Side-chain substitutions in a minibinder against a thioredoxin-like domain

A protein surface that mixes exposed hydrocarbon with charged and hydroxyl groups poses a double problem: a binder must cover the nonpolar side chains without leaving their polar neighbors short of partners. The target here, a thioredoxin-like fold domain-containing protein from Thermodesulfobacteriaceae, offered such a surface on a helix and its nearby loops.

Target sequence: MQRFVKVFGTGCLKCETLYENVKKAAQELGIEVFIEKVQDIKQMALFGVLKTPGLWIDGQLVSQGELLSVEDVKKLLSK

Starting minibinder, 86 residues: SRRYRRRVRRLNREAERNSSERSLKSIARKYIRVLEELIKETEDEERRFALRRFKRQARKEIREGDAEEVAEFLELLYAFLMLLLA

Backbone model:
């Protein structure tokens, strides 16, 4: 039912845009998501992020180093 | 691992004091030498795999990164290495 999402990033424009795209994707799908912004570099290293922004969904890092569109995020949230 | 921690801290301080693409890429090349040594000395396959992933990304950043991208990558690499060498 609800999805748990982490957006990894240091506050850059791409990172903020990805966060907003996740919110919009969830709205368009009509699903409930819990979204965490993770800006702590140590946490990024622990989760295996090599390049921001990173997108983590329900236990899996599904993207990194890319600014995903709302449509891309909808596909990932629908899996 | 104490020697590697000191070397990594020195590289991080150097990265913090520099902002040009050229200087940051020079520092990245120094980090690659540390990564290569650690890959040889690390027996744990998960750690060695992670070290190789960071080395591969460092090479990509040197080829294609701008100053901001390289600087951010070096922050991530520093954090990873300090966790590994703890």
């Amino acid at each position: 039912m609800q999805r748990f999402v982490k957006v990894f990033g240091t506050g850059c424009l791409k990172c903020e845009t990805l966060y907003e795209n996740v919110k919009k994707a969830a709205q368009e799908l009509g699903i409930e998501v819990f979204i965490e912004k993770v800006q702590d570099i140590k946490q990024m290293a622990l989760f295996g992020v090599l390049k921001t922004p990173g997108l983590w969904i329900d236990g899996q890092l599904v993207s990194q180093g890319e600014l995903l569109s709302v449509e891309d995020v909808k596909k990932l949230l629908s899996k | 691992s104490r020697r590697y921690r000191r070397r990594v801290r020195r590289l991080n301080r150097e990265a913090e004091r520099n902002s040009s693409e050229r200087s940051l890429k020079s520092i990245a090349r120094k980090y690659i030498r540390v990564l290569e040594e650690l890959i040889k000395e690390t027996e744990d396959e998960e750690r060695r795999f992670a070290l190789r992933r960071f080395k591969r990304q460092a090479r990509k950043e040197i080829r294609e990164g701008d100053a901001e991208e390289v600087a951010e990558f070096l922050e991530l690499l520093y954090a990873f290495l300090m966790l590994l060498l703890a």

All structures and outcomes below were predicted computationally, and none was tested by experiment. Each mutant was made from, and compared with, the best design so far, called the template. The starting design met the target with helices 3 and 4.

The first mutant, A79L, enlarged a helix 4 alanine that lay against target Ile41. Due to this substitution, the predicted interaction was severely undermined. No reliable model of the complex emerged, suggesting that a space suited to a methyl group could not take leucine.

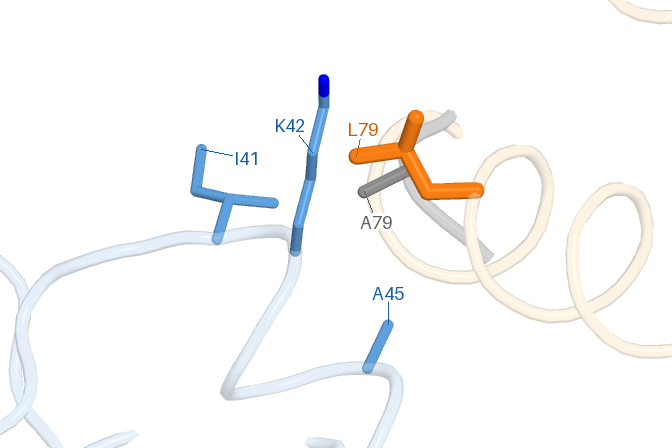
A79L beside target Ile41, Lys42 and Ala45, with the old side chain gray, the new one orange and target residues blue. These views use one predicted model apiece and draw its polar contacts as dashes; a bond that most other predictions lack is treated as absent in the text.

L51I changed a helix 3 leucine that had no consistent contact with the target. The prediction was essentially no difference, and the template was kept. Isoleucine made no lasting contact either, as might be expected of a conservative exchange outside the interface.

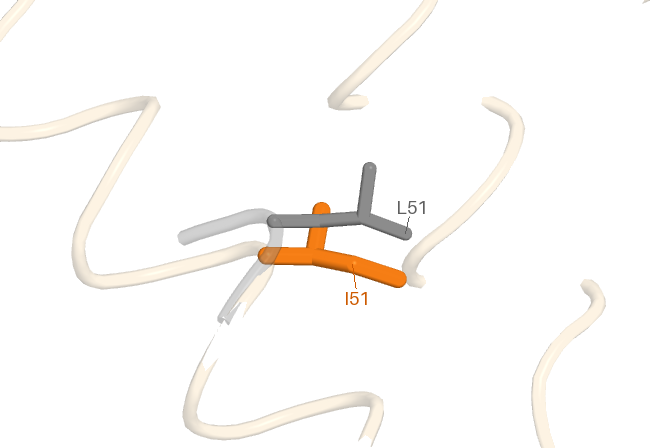
L51I, with no target residue near enough to be drawn.

Binder Glu69, on helix 4, formed a salt bridge with target Lys51. E69Q within this binding region strongly disfavored predicted binding, and the binder could not be placed with confidence. Glutamine has nearly the shape of glutamate, so the lost charge was the likely cause.

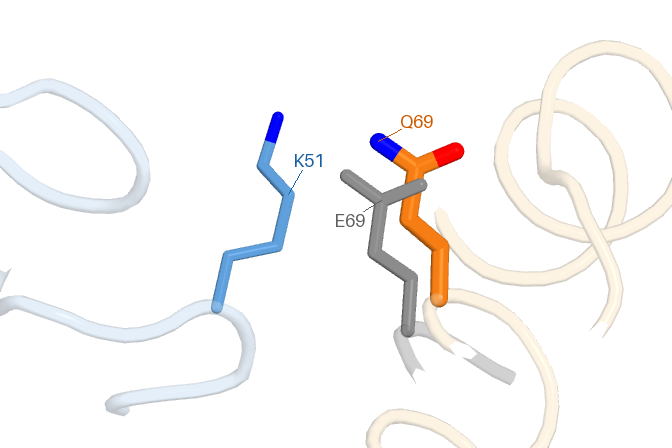
E69Q beside target Lys51.

F49R/A50K/L76I altered two helix 3 residues without steady target contacts, along with binder Leu76, which rested against target Ile41, Met44 and Leu50. When these substitutions were applied, predicted binding fell sharply. The bound arrangement was uncertain. The new positive charges might have disturbed the binder's own packing, but this mutant alone could not separate the three effects.

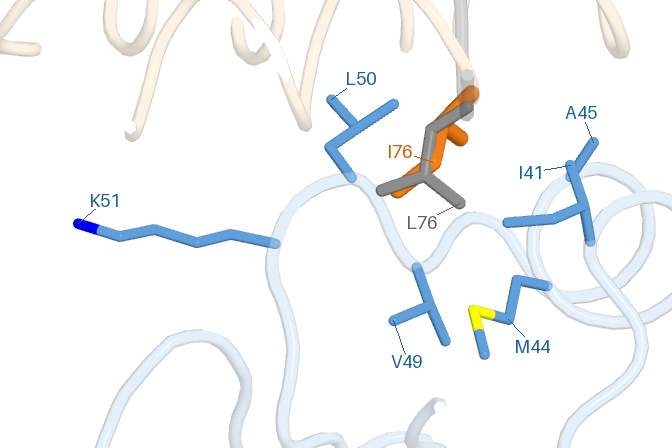
L76I near target Ile41, Met44, Ala45 and Leu50.

In F54I/E72M/E75K, the original Phe54 touched target Leu50, Glu72 hydrogen-bonded to target Thr10 and Thr52, and Glu75 grazed target Ile41. Predicted binding after these substitutions was on par with that of the template, which was retained. Ile54 still met target Leu50, Met72 lay against target Thr10 and Ile41, and Lys75 also reached Ile41. Binder Leu76 lost that isoleucine, while Leu83 gained target Ala45. New packing may have offset the missing hydrogen bonds.

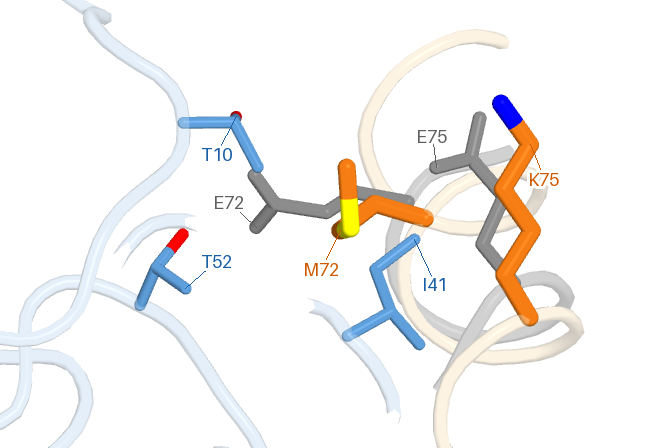
E72M and E75K with target Thr10, Ile41 and Thr52.

E72Y put an aromatic ring in place of the glutamate that bonded to the two target threonines. The modelled interaction between the target and this mutant suffered badly. No dependable complex was found, perhaps because rigid tyrosine could not fit where flexible glutamate and methionine had.

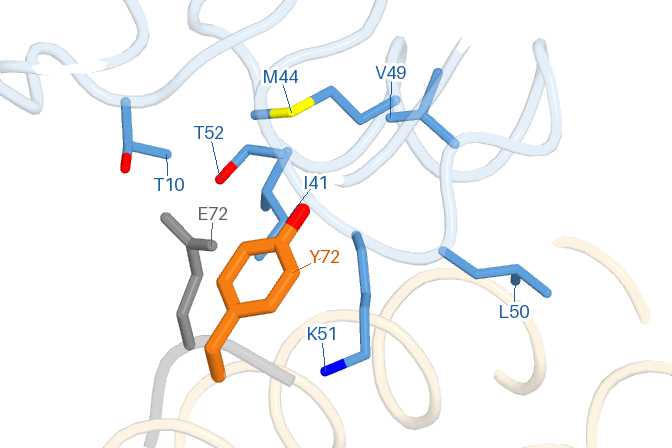
E72Y among target residues including Thr10, Ile41 and Thr52.

L76Y replaced the binder leucine seated among target Ile41, Met44 and Leu50. Due to this substitution, the computed interaction was greatly weakened, leaving the binder's position unresolved. Tyrosine was probably too large for this nonpolar hollow, and burying its hydroxyl would have added a cost.

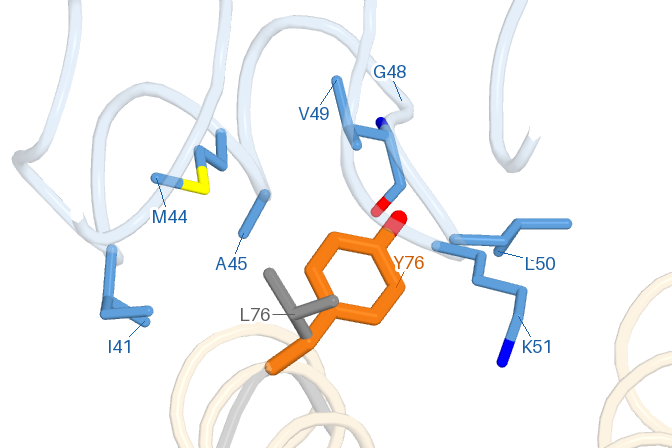
L76Y superimposed on the template's pose, near target Ile41, Met44, Ala45 and Leu50.

L83F changed a leucine near the end of helix 4 that contacted target Leu46. The predicted verdict was worse binding. Phenylalanine still touched Leu46, and binder Ala79 gained target Lys42, so the contacts did not explain the decline.

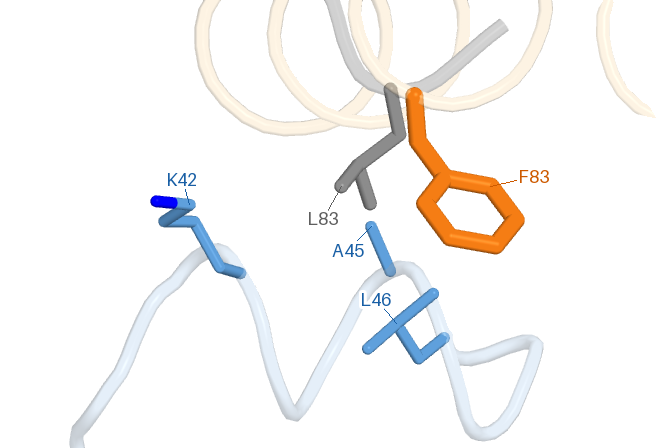
L83F beside target Lys42, Ala45 and Leu46.

Q57M/E75Q/A79F involved Gln57, which lay against target Leu50, and Glu75 and Ala79, both beside target Ile41. Together these substitutions in the binding region heavily disfavored modelled binding, and no convincing complex remained. Crowding at binder position 79 would agree with A79L, although the other changes could have contributed.

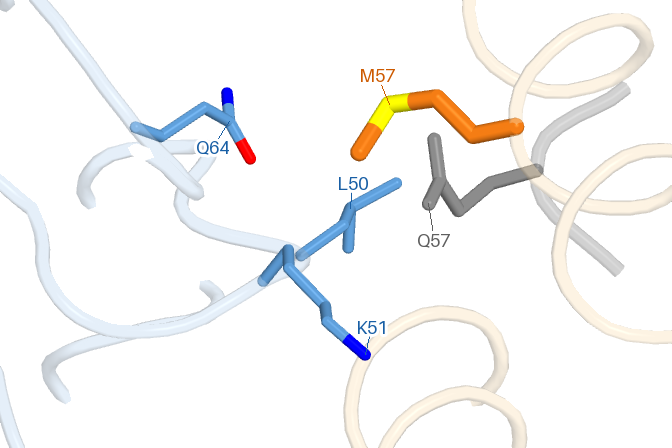
Q57M with target Leu50, Lys51 and Gln64.

D44S/E75Q/L83I changed a loop aspartate with no regular target partner, the glutamate that brushed target Ile41, and the leucine on target Leu46. When these were applied, predicted binding went up, and this mutant became the template. Ser44 remained out of contact, Gln75 only skimmed Ile41, and Ile83 kept Leu46, so the contacts offered no clear explanation. Removing negative charge or reshaping position 83 may have helped, but no single substitution could be credited.

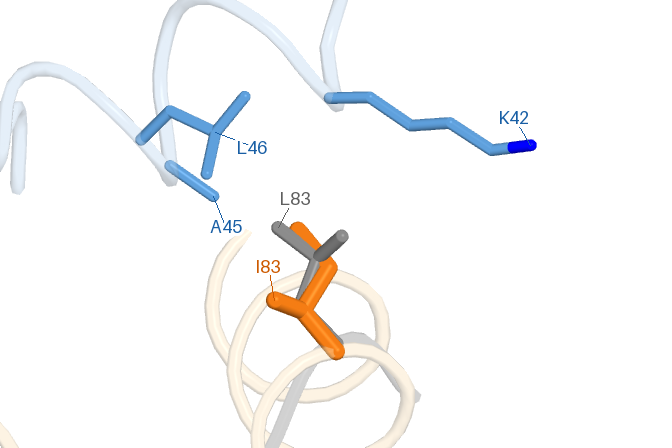
L83I beside target Lys42, Ala45 and Leu46.

On the new template, F54L/E69R/E72Q altered the respective partners of target Leu50, Lys51 and the two threonines. Computed binding afterward was far worse than that of the template, with no trustworthy bound structure. Repulsion between binder Arg69 and target Lys51 was a plausible contributor, consistent with E69Q.

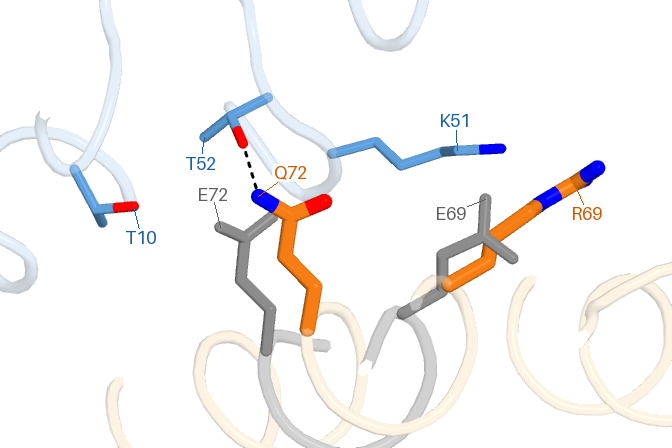
E72Q and E69R with target Thr10, Lys51 and Thr52.

R53V/E72S/F73W replaced Arg53, which in this template hydrogen-bonded to the backbone of target Gly48 and leaned on target Leu50. It also changed the threonine-binding Glu72, and Phe73, which lightly touched Leu50. The predicted interaction with this mutant suffered greatly, and its geometry was left in doubt. Valine could not supply arginine's hydrogen bond, serine may have been too short, and tryptophan may have crowded the loop.

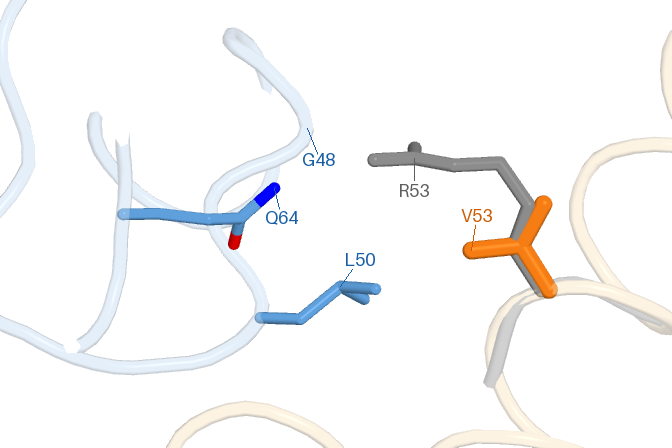
R53V superimposed on the template's pose, with target Gly48, Leu50 and Gln64.

F73M changed only that phenylalanine at the fringe of target Leu50. Due to this substitution, the modelled interaction was severely undermined. Met73 settled against Leu50, and binder Phe54, Glu61 and Glu72 gained contacts with target Gly48, Lys51 and the Thr52 backbone, respectively. However, binder Arg53 lost its hold on Gly48 and Leu50, and Glu72 lost its hydrogen bond to target Thr10. The ring may therefore have served to position its neighbors despite scarcely touching the target itself.

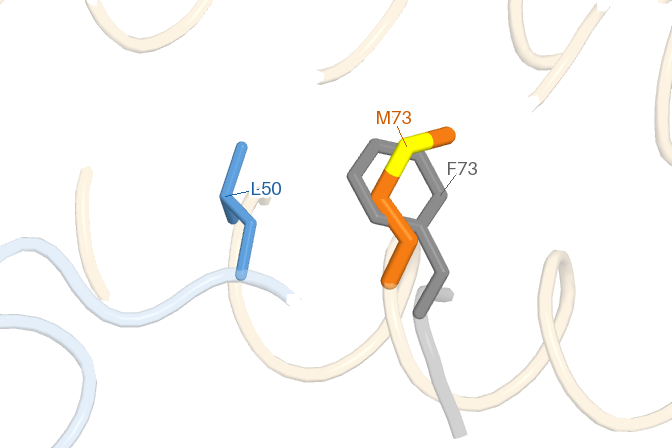
F73M beside target Leu50.

E61Q/L76S/A79I changed Glu61, the helix 3 salt-bridge partner of target Lys51, together with Leu76 in the nonpolar hollow and Ala79 against target Ile41. The prediction was much worse binding, without a well-defined complex. Lost charge, lost hydrophobic surface and added bulk were all possible causes.

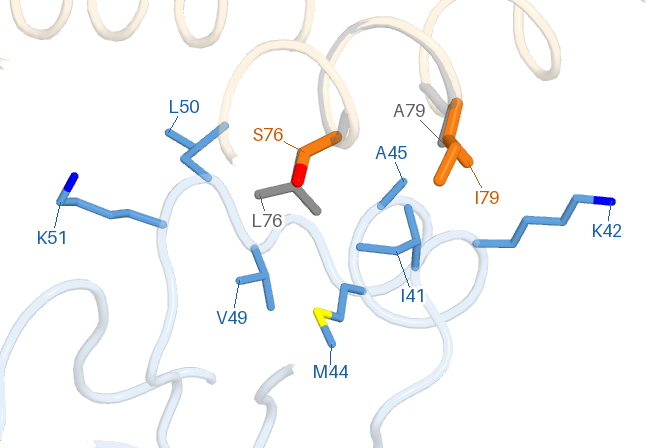
L76S and A79I superimposed on the template's pose, near target Ile41, Lys42, Met44, Ala45 and Leu50.

E61Y/E69D/L76T altered both glutamates paired with target Lys51, as well as the leucine in the hollow. These substitutions within the binding region strongly disfavored computed binding, and no placement was reliable. Removing one carboxylate and shortening the other side chain could have loosened the grip on the lysine, while small, polar threonine probably filled the hollow poorly.

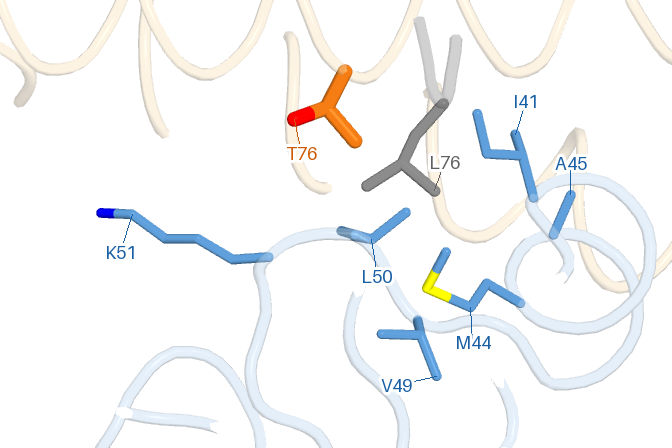
L76T near target Ile41, Met44, Leu50 and Lys51.

L76M exchanged the leucine touching target Ile41, Met44 and Leu50 for an unbranched side chain. When it was applied, predicted binding dropped steeply. Met76 contacted target Val49 and Leu50 but no longer Ile41 or Met44, although binder Gln75 now rested on Ile41. Hydrophobicity apparently did not suffice when the side chain engaged the target's loop and missed its helix.

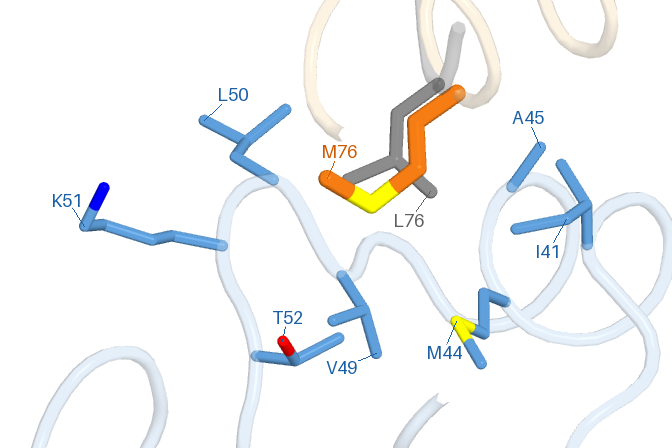
L76M near target Ile41, Met44, Val49 and Leu50.

L76I replaced the same leucine, between target Ile41, Met44 and Leu50, with its beta-branched isomer. Predicted binding after this substitution was far better than that of the template, and the change was kept. Ile76 held those contacts and added target Ala45, while binder Gln75 closed onto target Ile41 and Ile83 reached target Lys42. Moving the branch while keeping the size and nonpolar character probably seated helix 4 more snugly against the target helix. The decline with F49R/A50K/L76I thus likely arose from the accompanying substitutions or the different template.

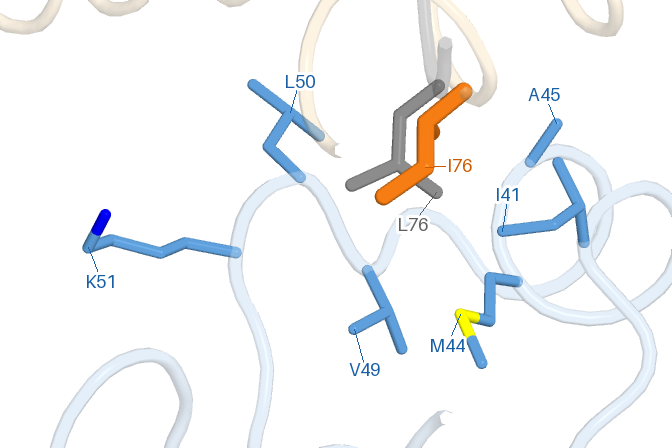
L76I near target Ile41, Met44, Ala45 and Leu50.

The best design overall carried D44S/E75Q/L76I/L83I. It had a confidently modelled interface and was predicted to bind far better than the starting design.

Final sequence: SRRYRRRVRRLNREAERNSSERSLKSIARKYIRVLEELIKETESEERRFALRRFKRQARKEIREGDAEEVAEFLQILYAFLMILLA

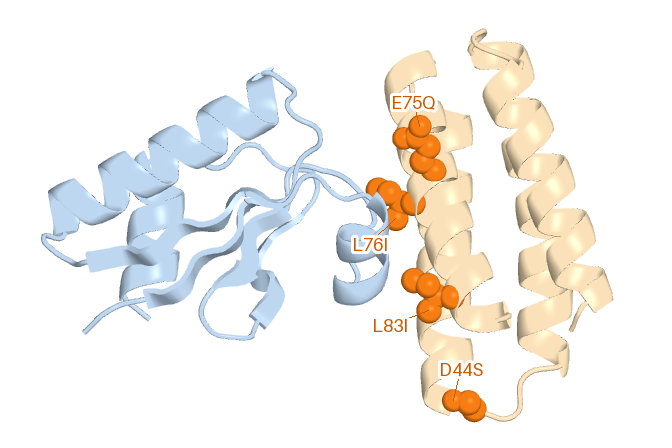
The final complex, with the target pale blue, the binder pale orange and side chains that differ from the start as orange spheres.

The predictions favored a medium-sized, branched hydrocarbon at binder position 76, best of all isoleucine, spanning target Ile41, Met44, Ala45 and Leu50. Around it, binder Arg53, Phe54 and Gln57 covered target Leu50, with Phe73 alongside and Arg53 bonded to the target Gly48 backbone. Glutamates at binder positions 61 and 69 paired with target Lys51. Binder Glu72 engaged target Thr10 and Thr52, although methionine was tolerated there in one combination. Along the target helix, binder Gln75 and Ile83 were favored as part of a set with Ser44, and position 79 was best left as alanine. The predictions argued against aromatic residues at binder positions 72, 76 and 83, methionine at 73 or 76, added bulk at 79, and loss of the negative charge at 69.